Student: The target is the microtubule-associated serine/threonine-protein kinase pre-PK domain-containing protein from Cyprinoidei.

Target sequence: MMNHVYRERFPKATAQMEGRLCVFIHTYCPESVLPLADGVLSFIHHQIIELSRDCLTKSGEGLITSVYFFELQENLEKLLDDAYKRSESSELTFVTELVKKLLFIIARPARLLECLEFNPEEFYHLLEAAEDHAKEGHLMKTDIPRYIISQLGLTRDPLEEMVSREHYDSEGPVTPETDDSAEV

Starting minibinder: PSRYERALERVYRLADSVPMSPEARDAFDRAMRILKLLQGNEEAALLFLEQIRKFLIFQKYGNAQ

Tutor: Every structure and binding outcome here is a computational prediction, and none comes from an assay.

Student: If we introduce R3->Y, L38->I and E43->R, should we expect the binder to improve?

Tutor: No, expect no meaningful change. In the binder's second helix, I38 meets the same target residues as leucine, I144, P145 and I148, and in the third, R43 still rests on target I149. Position 3, in the first helix, goes from no steady partner to touching target R165, while binder L37 loses target I144. We keep the starting sequence as the working design.

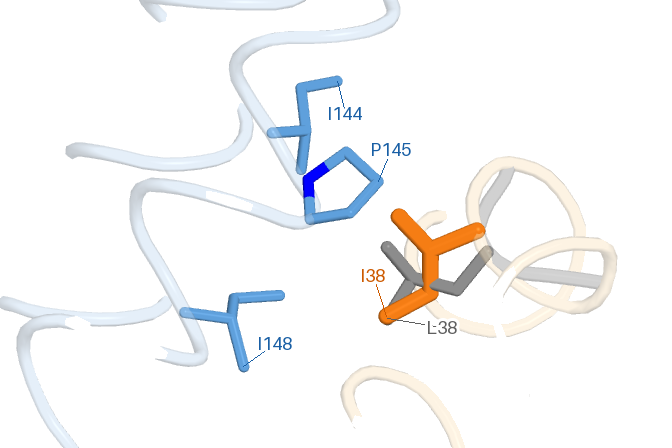
L38->I beside target I144, P145 and I148, with the old side chain gray, the new one orange and target residues blue. Each close-up shows one of several predicted models, with close polar atoms joined by dashes; the description keeps to bonds found in a majority of the models.

Student: How would you characterise the effect of F48->Y on binding?

Tutor: Predicted to be neutral. Either ring lies against target L126 and I148, so this greasy patch seems to tolerate a hydroxyl. The binder shifts, its R10 pairing with target D169 and its R53 nearing the like-charged R165, while its L37 leaves I144. F48 stays.

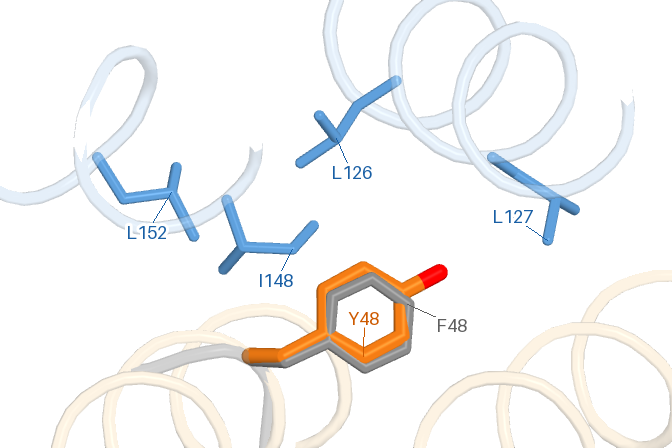
F48->Y with target L126, L127, I148 and L152.

Student: With E50->N, K54->V and I57->Q, is binding tightened or loosened?

Tutor: Tightened, by the look of the prediction. All three sit in the third helix. E50 lies close to the target's negative E114, whereas the uncharged N50 touches target F70. V54 keeps the lysine's contact with target F118 and adds E114. Q57 keeps the isoleucine's contact with target R111, adds C115 and hydrogen-bonds to E114.

Trading a repulsion for a hydrogen bond plausibly helps, but the binder also repositions, and no single change can take the credit. This variant becomes the working design.

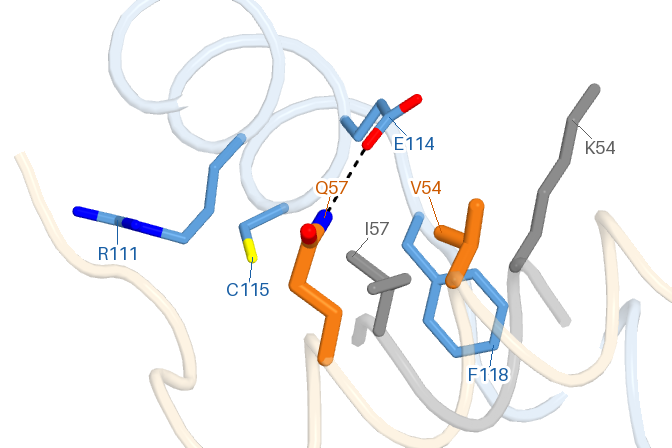
I57->Q and K54->V with target R111, E114, C115 and F118.

Student: Is Q51->R expected to be affinity-enhancing or affinity-reducing?

Tutor: Expected to be reducing. Q51, in the third helix, touches target L152, and arginine additionally reaches F118 and F123. Those neighbours are all nonpolar, so the likely cost is a charge with no partner. We keep Q51.

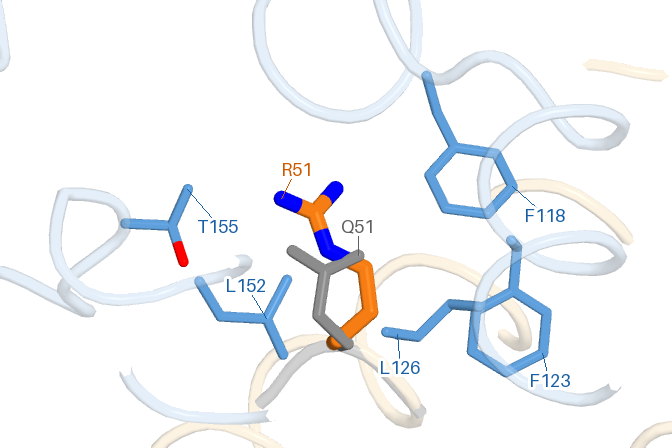
Q51->R with target F118, F123, L126, L152 and T155.

Student: If we introduce S2->K, A31->E and F48->L, should we expect an improvement?

Tutor: No, expect a large decline, with no reliable bound arrangement to inspect. In the working design, S2 near the binder's tip grazes target D81, A31 in the second helix skims F123 and L127, and F48 lies against L126, L127 and I148. A charge at 31 beside nonpolar residues is suspect, as is losing the ring at 48, but the effects can't be separated. We drop all three.

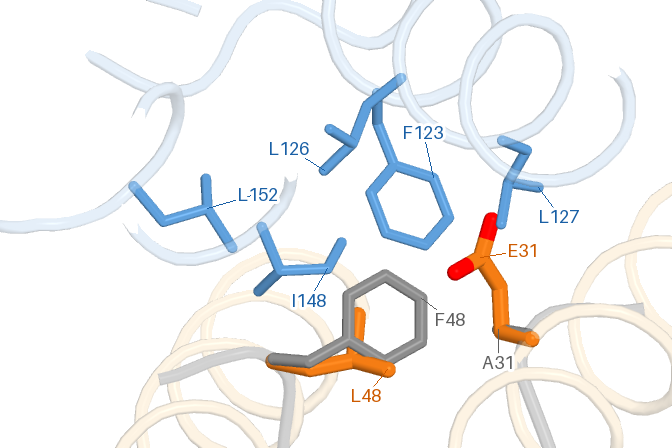
F48->L and A31->E with target F123, L126, L127, I148 and L152.

Student: Characterise the effect of R6->H, L38->F and F48->M.

Tutor: Neutral, with predicted binding about the same. In the first helix, histidine gives up R6's salt bridge and backbone hydrogen bond to target E77. F38 holds target P145 and I148 but loses I144, and M48 retains only I148. The binder moves, loosening contacts at its N41, E43 and A44. The contacts don't explain why this costs so little. The working design stands.

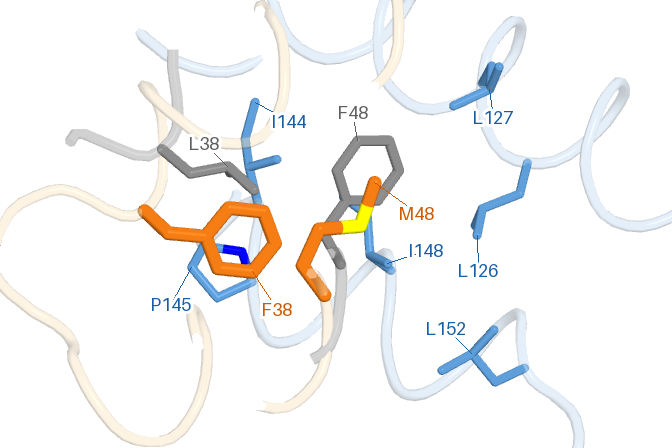
L38->F and F48->M with target L126, L127, I144, P145, I148 and L152.

Student: Do L47->F, V54->K and Q57->L tighten or loosen binding?

Tutor: They loosen it in the model. L47, in the third helix, spans target I149, L152 and G153, but phenylalanine keeps only L152 as the binder shifts. K54 retains target E114 and F118 and adds a salt bridge to D157. L57 merely brushes its neighbours and cannot hydrogen-bond to E114, a loss that may outweigh the new bridge. None is kept.

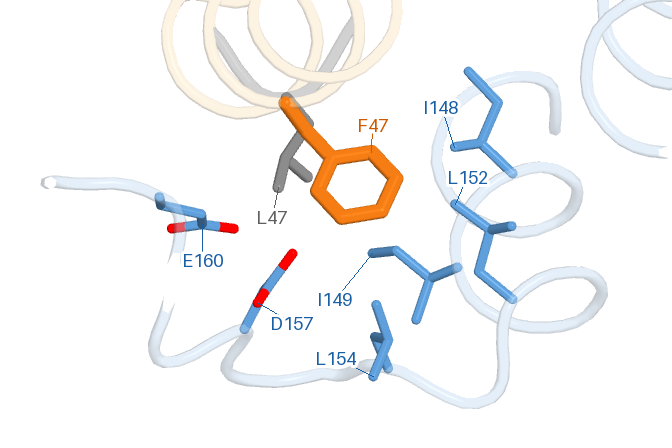
L47->F with target I148, I149, L152, L154, D157 and E160.

Student: Should L47->G enhance or reduce affinity?

Tutor: It is expected to do neither. Glycine surrenders the leucine's contacts with target I149, L152 and G153, and only grazes L152 and L154. Elsewhere, binder Q51 gains target F123 while binder F48 loses L127. Apparently the side chain at 47 contributes less than its contacts suggest. With no gain, L47 stays.

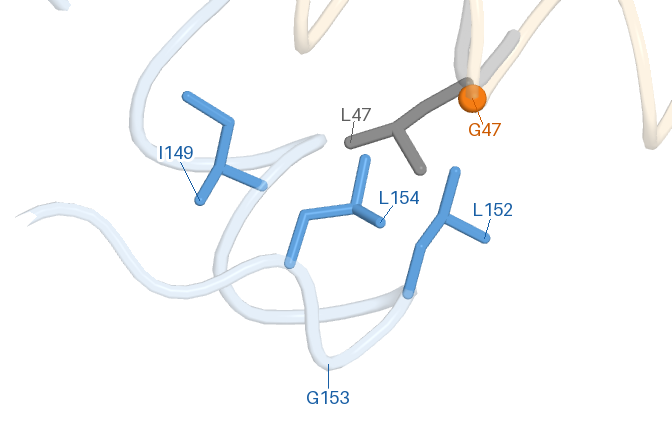
L47->G with target I149, L152, G153 and L154.

Student: If we introduce A31->L, I34->V and R53->N, should the binder improve?

Tutor: No, expect a steep decline, and the model cannot place the binder with any certainty. Leucine adds bulk where A31 skims target F123 and L127. Valine shortens I34, which meets target A130 and E131 from the second helix. Asparagine cannot reproduce the salt bridge from R53, in the third helix, to target E114. Any of these could contribute, and none goes forward.

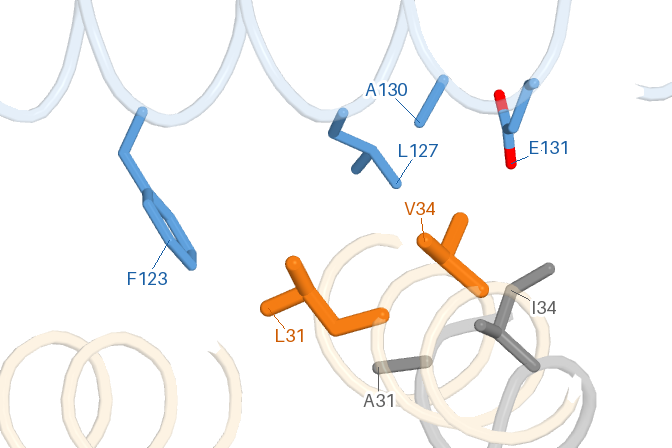
I34->V and A31->L with target F123, L127, A130 and E131.

Student: What is the effect of L38->I, V54->I and Q57->Y?

Tutor: Unfavourable: predicted binding suffers. This time I38 loses target I148, while I54 keeps the valine's partners, E114 and F118. Y57 touches only target R111, giving up C115 and the hydrogen bond to E114. Since I38 was tolerated in an earlier combination, position 57 is a reasonable suspect, though it isn't isolated. The working design is unchanged.

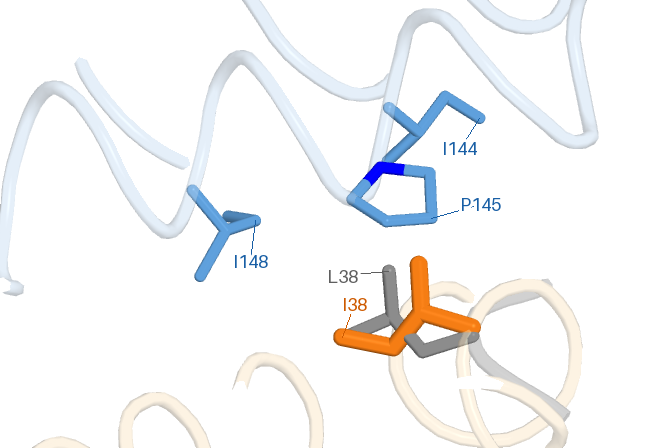
L38->I with target I144, P145 and I148.

Student: With R3->G, Q57->W and F58->M, is binding tighter or looser?

Tutor: Looser, judging by the prediction. In the working design, R3 forms a salt bridge with target E74 and lies along E77, K78 and D81, and glycine holds none of these. W57 keeps R111 but loses C115 and the bond to E114. Beside it, M58 retains target C115 and F118 but not P120. The binder also shifts, so the blame can't be assigned. We discard these changes.

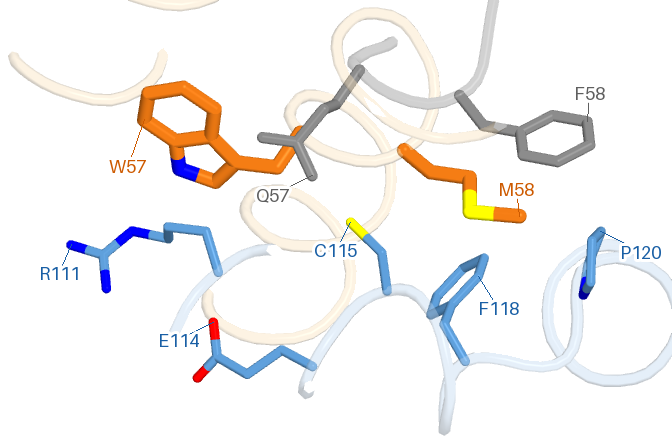
Q57->W and F58->M with target R111, E114, C115, F118 and P120.

Student: Is R53->M expected to enhance or reduce affinity?

Tutor: Expected to reduce it sharply. The salt bridge to target E114 disappears, methionine only brushes target L159, and the binder settles differently. New contacts, including a salt bridge from binder R10 to target E166, don't compensate. This lone change suggests that the positive charge at 53 is an anchor, which also fits the collapse of the variant carrying N53. R53 stays.

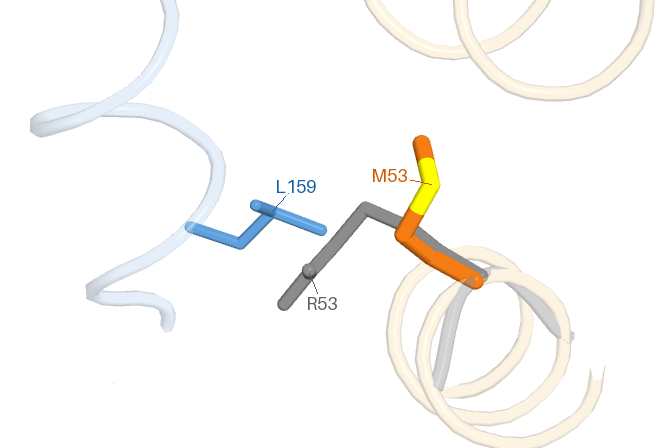
R53->M with target L159.

Student: Should we expect an improvement from R6->K?

Tutor: No, expect a decline. Arginine engages both the side chain and the backbone of target E77, while lysine finds no steady partner despite having the same charge. Arginine's broader hydrogen-bonding tip may matter. However, the H6 variant lost those bonds too and held level alongside other changes, so the explanation is incomplete. We keep R6.

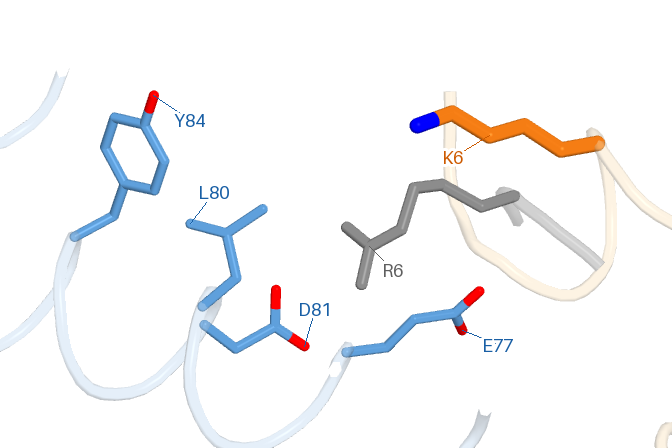
R6->K with target E77, L80, D81 and Y84.

Student: How would you characterise L38->Q?

Tutor: Unfavourable for predicted binding. Leucine covers target I144, P145 and I148, while glutamine keeps only P145. The binder shifts, and its N41, E43 and A44 lose contacts. That also happened in the F38 variant without a net penalty, so the likelier problem is a polar amide on a hydrophobic patch. L38 remains.

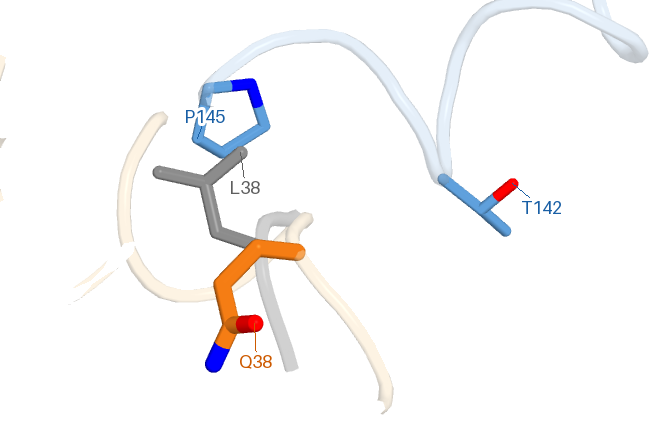
L38->Q with target T142 and P145.

Student: Does A27->I tighten or loosen binding?

Tutor: Seemingly neither, in the model. A27, in the second helix, touches target Y124, and isoleucine extends to F123 and L127. But binder L37, L47 and F48 lose target I144, G153 and L127 respectively, so the added bulk may just redistribute contact. We stay with A27.

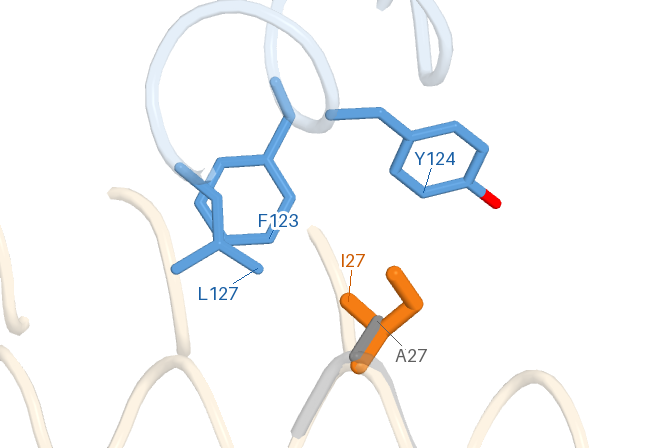
A27->I with target F123, Y124 and L127.

Student: Is R3->Y alone expected to be enhancing or reducing?

Tutor: Expected to be enhancing. Arginine pairs with target E74 but also sits near the positive K78. Tyrosine lies against E74 and E77 and makes a backbone hydrogen bond with D81. Removing the repulsion while keeping a large side chain there plausibly outweighs the lost salt bridge. Y3 brought no net gain in the first variant, but it had different companions and touched R165 instead. This becomes the working design.

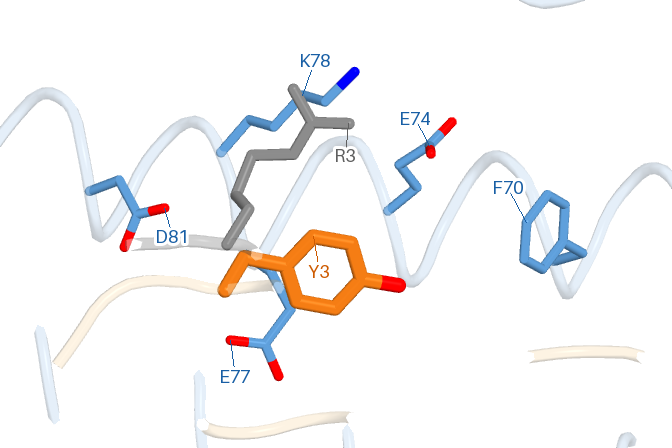
R3->Y with target F70, E74, E77, K78 and D81.

Student: If we introduce Q51->R, V54->K and Q57->I, should the binder improve?

Tutor: No, expect a decline. R51 keeps the glutamine's current partners, target F123 and L152, but brings a charge that was unfavourable on its own. K54 still meets E114 and F118, while I57 loses C115 and the hydrogen bond to E114. The binder shifts, and its Y3 loses E74, E77 and D81. None of the changes is kept.

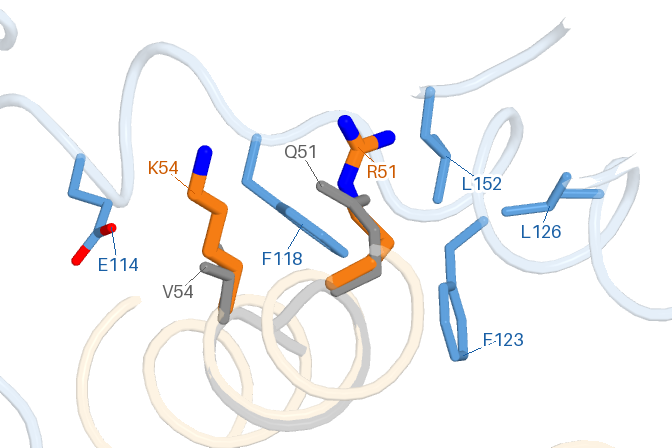
Q51->R and V54->K with target E114, F118, F123, L126 and L152.

Student: Which design is best overall?

Tutor: The one carrying R3->Y, E50->N, K54->V and I57->Q. It is predicted to bind far better than the start, with a confidently modelled interface.

Final sequence: PSYYERALERVYRLADSVPMSPEARDAFDRAMRILKLLQGNEEAALLFLNQIRVFLQFQKYGNAQ

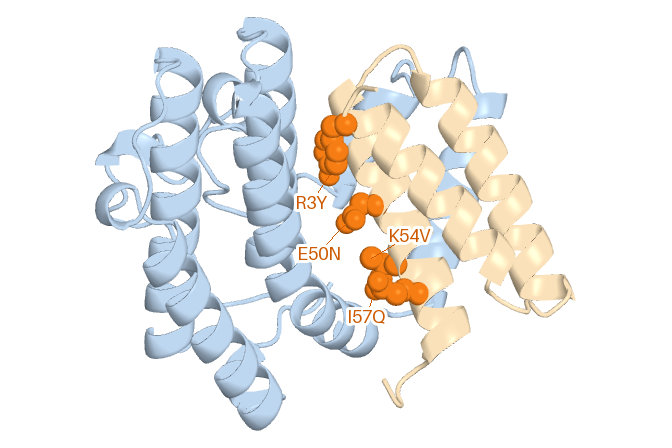
The final complex, with the target pale blue, the binder pale orange and side chains that differ from the start as orange spheres.

Student: So what does this target want from a binder?

Tutor: The predictions favour a hydrophobic face with well-placed polar partners. Binder L38 and A44 cover the target's patch around P145 and I148, F48 meets L126 and I148, and F55 and F58 lie around F118, though A44 and F55 are never varied. Position 38 seems to need a nonpolar side chain, while 27, 47 and 48 allow some latitude.

Around target E114, the predictions favour arginine at 53 most clearly, together with the combination of N50, V54 and Q57. Along the target's acidic stretch of E74, E77 and D81, they favour tyrosine at 3 and arginine at 6.

They argue against removing the charge at 53, or placing arginine at 51, glutamine at 38 or lysine at 6. More tentatively, because these changes come only in groups, avoid an acid at 50, anything larger than alanine at 31, and greasy or aromatic replacements for Q57.